# Substitutions in a minibinder against translation initiation factor IF-3

The target was translation initiation factor IF-3 from the Terrabacteria group.

Target sequence: MEVRHIKQPTRGNNTNNKDNALVNEGITARELLVIDDQGEKLGIIKLQQALKEARDRELDLVVVSPDSKPVVAKIMNYSKFRYDQQRKLREQKKNQHVVDIKEIRLSPTIGQHDIETKANQAMKFIEKGDKVKITLRFRGRMIVHSQQGYAVVNGFIEKLGDTIVIESPAKMEGRQLIATIAPKAK

Starting binder sequence: SDRELIRAFHEQAAYILATDFPTSEPIDREVGELRALAERVRDLLPPIALNLPLEEAEARRERVRRRERQ

The two are predicted to dock like this:
Amino acid sequence: MEVRHIKQPTRGNNTNNKDNALVNEGITARELLVIDDQGEKLGIIKLQQALKEARDRELDLVVVSPDSKPVVAKIMNYSKFRYDQQRKLREQKKNQHVVDIKEIRLSPTIGQHDIETKANQAMKFIEKGDKVKITLRFRGRMIVHSQQGYAVVNGFIEKLGDTIVIESPAKMEGRQLIATIAPKAK
Amino acid sequence: SDRELIRAFHEQAAYILATDFPTSEPIDREVGELRALAERVRDLLPPIALNLPLEEAEARRERVRRRERQ
């Protein structure tokens, strides 16, 4: 009589791929460092005992750090935690400045005066909190000399100094180089 | 690698939660490192998986700060 004994499904809702490996019966770690609902350490205890501790409090056992040794879990109201997270995201979006992406176009043959003019323009956008998309389009045979295009874009970015962060470095897409820069976070 | 970054983030969170800090300066430093790791893994984790370790570490820091003031 082999392994085919009838273990038809304990219909564990916790078998869903997306949400339950880190909560209650979905947890597979054998032992866990457990923090109780008051923030006190219960120490390293076995999963079954940790589940009992959560159940006795009418709360959930939630893995905080799945890839650590030991795995750390917290006893908490998981539904409330998820609700509070969703609410925080809504409030952040409600008050969020809408970030525009302004385009600055360069050419492989751009002169120094035009570089300075466009750099000043880019800095003004950055000061307003906008991102800047820098594009450099190759015309005709110029694409054969893509190294010159990279030098222009990277030199432009260097000219902006340390007030910016490179969100996407210069990359060839079709017949143009595209880079994206953003303001430094405060 | 991405996997190594995620592991580092979780190990740092576990360290903060497992350690008894007598004063706030050490835990302030360790939480700062956790936040730096969080920025590096922000796009590798769902928001809940990122925020849960961060919020628990912050709560522990606040408990240490309250004890220090007493």

Every structure described here was computed, and every effect on binding came from a calculated assessment of the interface rather than an experiment.

## The binder's loops and central histidine

In round 1, the loop substitutions F21W+P46S were predicted to weaken binding greatly. Neither original residue had a steady partner on the target, yet the variant could not be placed with confidence. The contacts did not explain this, although a bulkier ring or the loss of a rigid proline may have disturbed the binder's own shape.

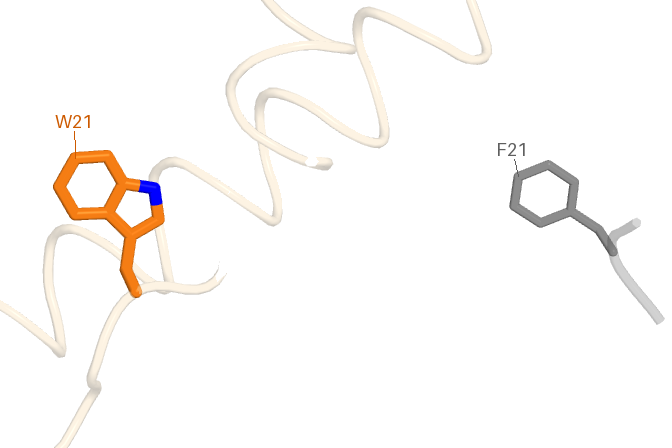
F21W overlaid on the earlier pose, with the old side chain in gray, the new one in orange and no target residue (blue in other close-ups) near enough to draw. The close-ups each come from a single predicted structure, whose polar contacts are dashed; only those that persist from model to model count as bonds in the text.

Round 2 introduced H10Q in helix 1 and left the design far less likely to bind, by the model. The histidine had rested against target S65, P66 and D67, hydrogen bonding to D67 and its backbone. Glutamine can also form hydrogen bonds but gave no reliable complex, which suggested that the shape of the ring mattered.

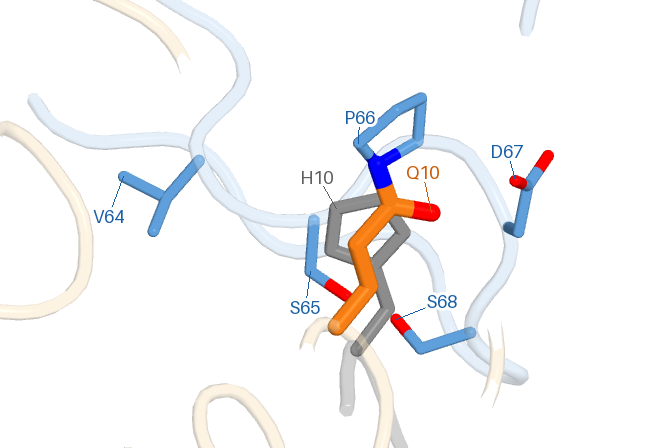
H10Q beside target V64, S65, P66, D67 and S68.

## Helix 3 and the interfacial salt bridges

E56Q, made in helix 3 in round 3, was predicted to weaken binding sharply. Binder E56 had lain against target V64 and K74, forming a salt bridge with the lysine. Glutamine preserves the size but removes the charge, so the loss of a credible binding arrangement pointed to the importance of that ion pair.

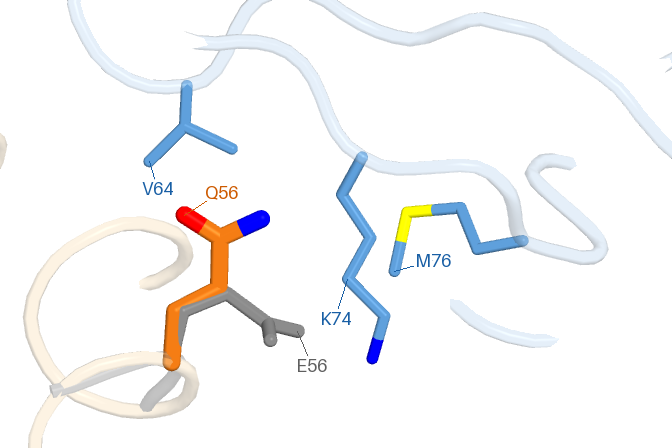
E56Q overlaid on the earlier pose, with target V64, K74 and M76.

Round 4 combined I48V+E56W, both in helix 3, and the model rated binding much less likely. Binder I48 had packed against F81 and R82 on a target helix. Valine shortened that side chain, while tryptophan removed the charge facing target K74. No dependable complex emerged. Given round 3, the lost charge could have sufficed, but the two effects were not separated.

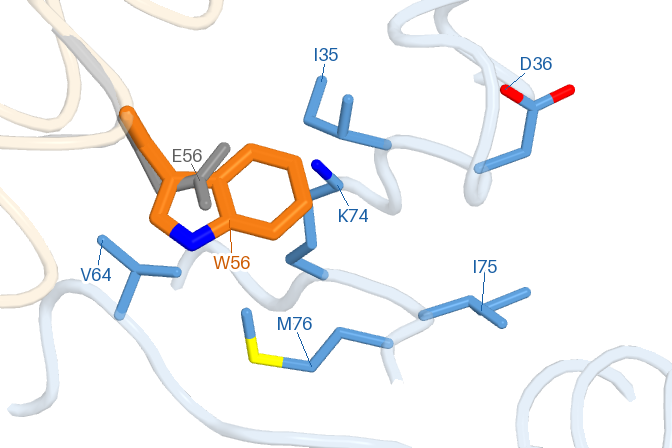
E56W overlaid on the earlier pose, with target I35, D36, V64, K74, I75 and M76.

For D20N+R60F in round 5, the prediction was far weaker binding. Target K41 had formed a salt bridge with D20 in a binder loop and lain near the like charge of R60 in helix 3. The variant's placement was uncertain. Losing the bridge may have outweighed any relief from repulsion, though the phenylalanine could also have contributed.

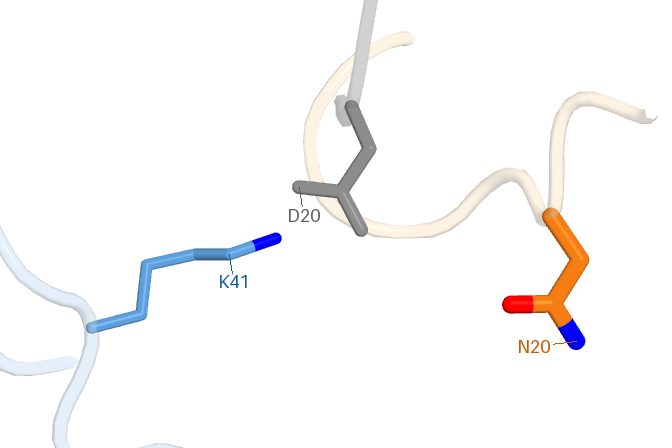
D20N overlaid on the earlier pose, with target K41.

In round 6, I6T+E55Q was predicted to strengthen binding. Binder position 6, in helix 1, only grazed target D67 before and after. In helix 3, E55 had made a hydrogen bond to target Q85 and a salt bridge to target K88, whereas Q55 lay against target F81. Binder I48 also exchanged target R82 for Y78, and binder L52 reached target V62. A neutral amide may have suited this aromatic neighbourhood better, but neither substitution was tested alone. Both were carried forward in the new incumbent.

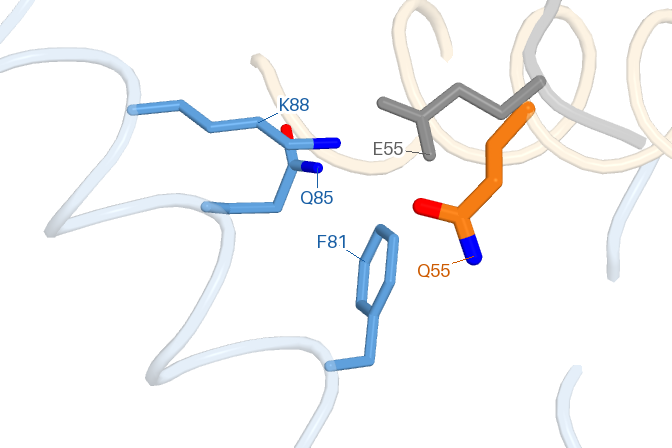
E55Q beside target F81, Q85 and K88.

## The target's K41 and its P66–K69 loop

Round 7 added the loop substitutions D20A+L45F, which made binding far less likely, by the model. Alanine abolished the salt bridge to target K41, and binder position 45 had no lasting contact with either side chain. The contacts with target Y78 and V62 disappeared, as did the bridge between binder R63 and target E40. New interactions with target S65, Q85 and L89 apparently did not compensate.

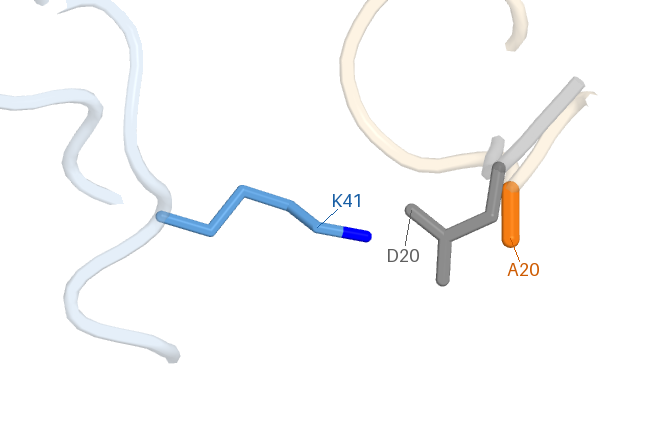
D20A beside target K41.

H10Y+Q55N followed in round 8 and was predicted to weaken binding severely. Tyrosine enlarged the ring facing target S65, P66 and D67, while asparagine shortened the side chain resting on target F81. The model found no convincing fit, and this round alone could not apportion the loss.

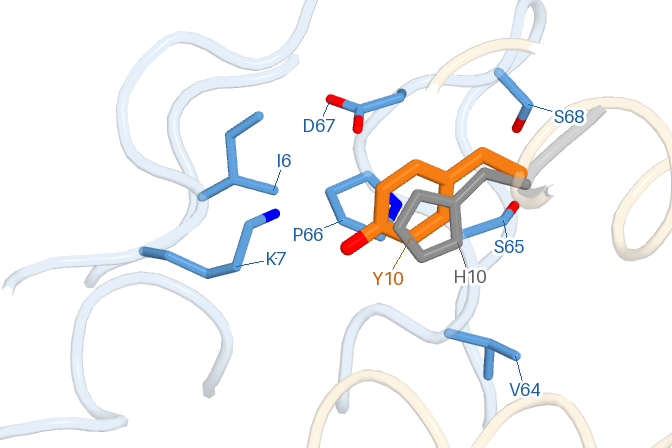
H10Y overlaid on the earlier pose, with target I6, K7 and V64 through S68.

Round 9 tested H10Y alone, and the design was again much less likely to bind, by the model. The tyrosine was therefore enough to prevent a well-defined complex, leaving the effect of Q55N unknown. Together with H10Q, this implied that the target loop favored histidine's compact polar ring over both a flexible amide and a larger aromatic group.

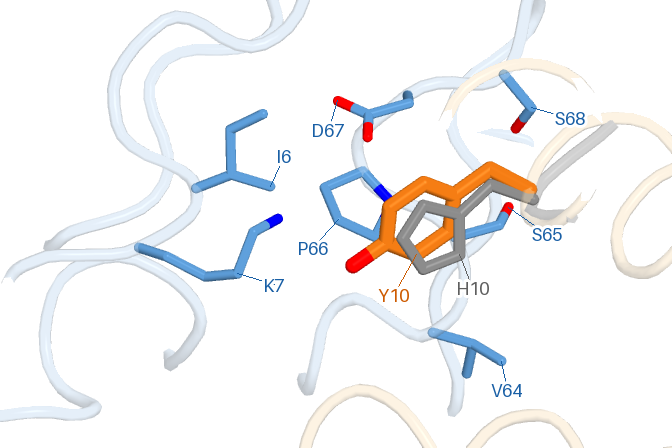
H10Y as a single substitution on the earlier pose, with target I6, K7 and V64 through S68.

With R7Y+D20Y in round 10, binding was predicted to weaken greatly. Binder R7, in helix 1, had sat near the like charge of target K69, while binder D20 had paired with target K41. The variant had no reliable placement. Asparagine, alanine and tyrosine at position 20 had all accompanied large losses, consistent with a need for negative charge, although each came with another substitution.

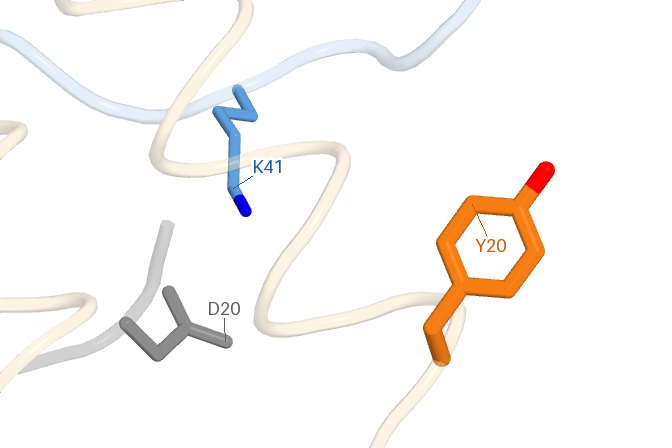
D20Y overlaid on the earlier pose, with target K41.

## The nonpolar faces of helices 1 and 3

Round 11 brought I48W+R60L and left predicted binding essentially unchanged. Binder I48 had contacted target Y78 and F81, whereas tryptophan lay against target D19, N20, A21 and P66 and hydrogen bonded to the N20 backbone. Leucine removed the like charge near target K41 but found no steady partner, and the contact with target V62 and the bridge to target E40 were lost. Gains and losses may have cancelled, and the incumbent was retained.

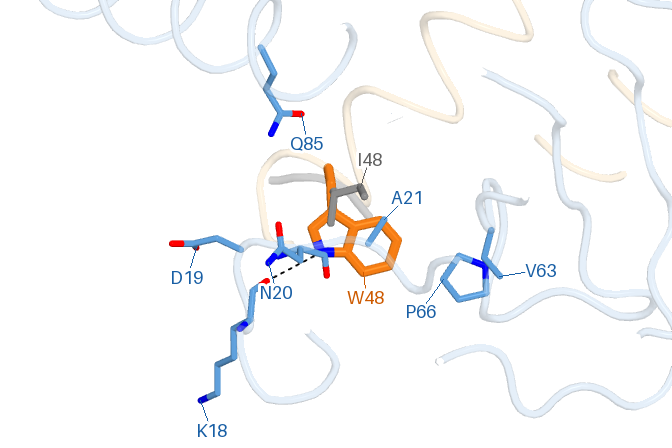
I48W among target K18, D19, N20, A21, V63, P66 and Q85.

The helix 1 pair L17K+A18K, in round 12, made binding far less likely, by the model. Binder L17 had lightly touched target I35, K41, V64 and V72, and the backbone of binder A18 had hydrogen bonded to K41. No trustworthy complex was obtained, plausibly because the substitutions put positive charges beside a largely nonpolar patch and a target lysine.

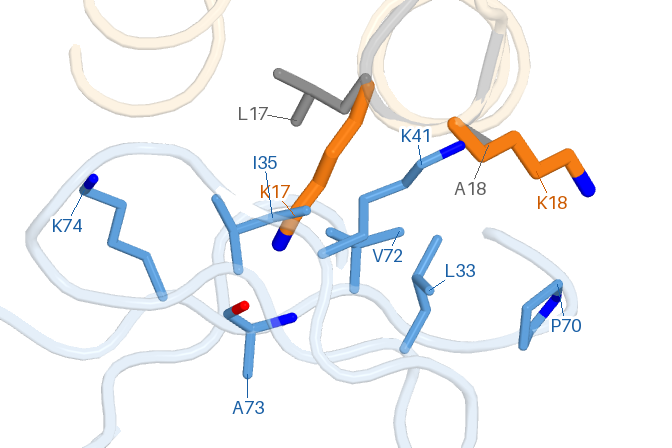
L17K+A18K overlaid on the earlier pose, with target L33, I35, K41, P70, V72, A73 and K74.

In round 13, P46Y+P53I was predicted to weaken binding by a wide margin. The binder's loop residue P46 had no persistent contact, while P53 in helix 3 had rested on target V64. The variant could not be positioned reliably. Isoleucine may have crowded the valine, or the loop may have needed its proline, which was also replaced in round 1.

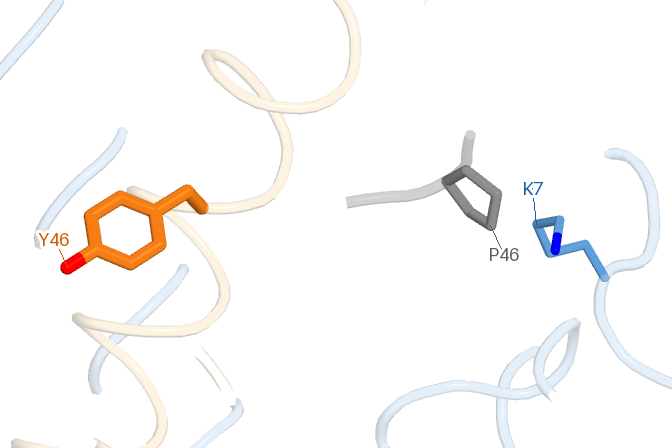
P46Y overlaid on the earlier pose, with target K7.

P53A, alone in round 14, made the design more likely to bind, by the model. Alanine only brushed target V64. Binder I48 regained target R82, while binder H10 lost its hydrogen bond to target D67 and binder L52 lost its contact with target V62. These shifts did not readily explain the gain, but alanine may have allowed a more regular helix without adding bulk. P53A joined the incumbent.

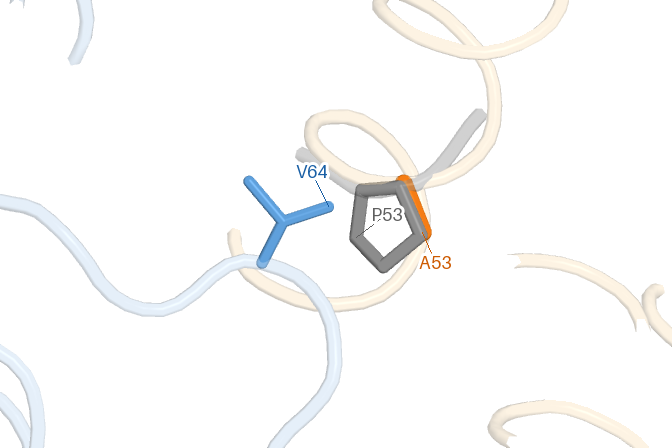
P53A beside target V64.

Round 15 placed A14Q in helix 1, and binding was predicted to weaken. Alanine had skimmed target S65, S68, P70 and V72, whereas glutamine packed against S68 and V72. Closer contact brought no benefit, perhaps because this confined site suited a small side chain better than a long polar one.

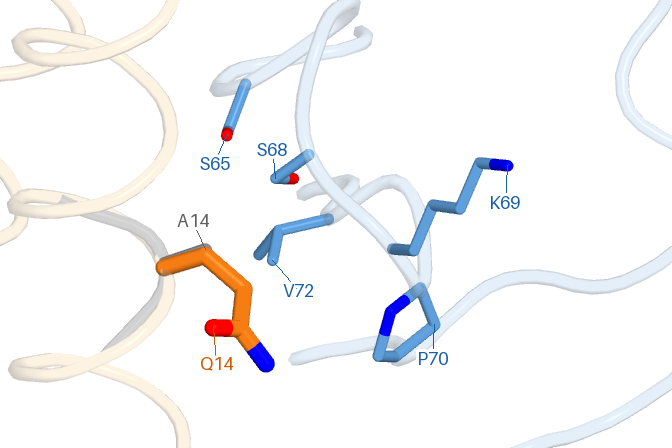
A14Q among target S65, S68, K69, P70 and V72.

## The interface as a whole

The best design carried I6T+E55Q+P53A. Its complex was modelled with confidence, and it was predicted to bind far more strongly than the starting design.

Final binder sequence: SDRELTRAFHEQAAYILATDFPTSEPIDREVGELRALAERVRDLLPPIALNLALQEAEARRERVRRRERQ

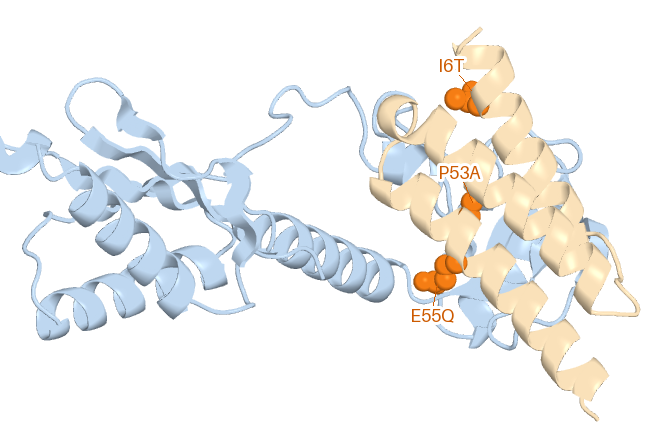
The final complex, with the target in pale blue, the binder in pale orange and the substituted side chains as orange spheres.

Along the binder's helix 1, the predictions favored histidine at 10 against target S65–D67, a small residue at 14, and uncharged residues at 17 and 18, with L17 on target I35 and V72. In helix 3, they favored alanine at 53 and glutamine at 55, the latter introduced only together with T6. Binder I48 and L52 covered target F81, R82, V64 and M76, although position 52 was never varied and position 48 tolerated tryptophan alongside R60L.

The predictions also favored acidic partners for two target lysines: binder E56 for K74 and, less certainly, binder D20 for K41. They argued against neutralizing those acids, putting glutamine or tyrosine at binder position 10, or introducing lysines at 17 and 18. Binder P46 also merited caution despite its lack of steady contacts, since both paired substitutions that removed it were predicted to weaken binding greatly.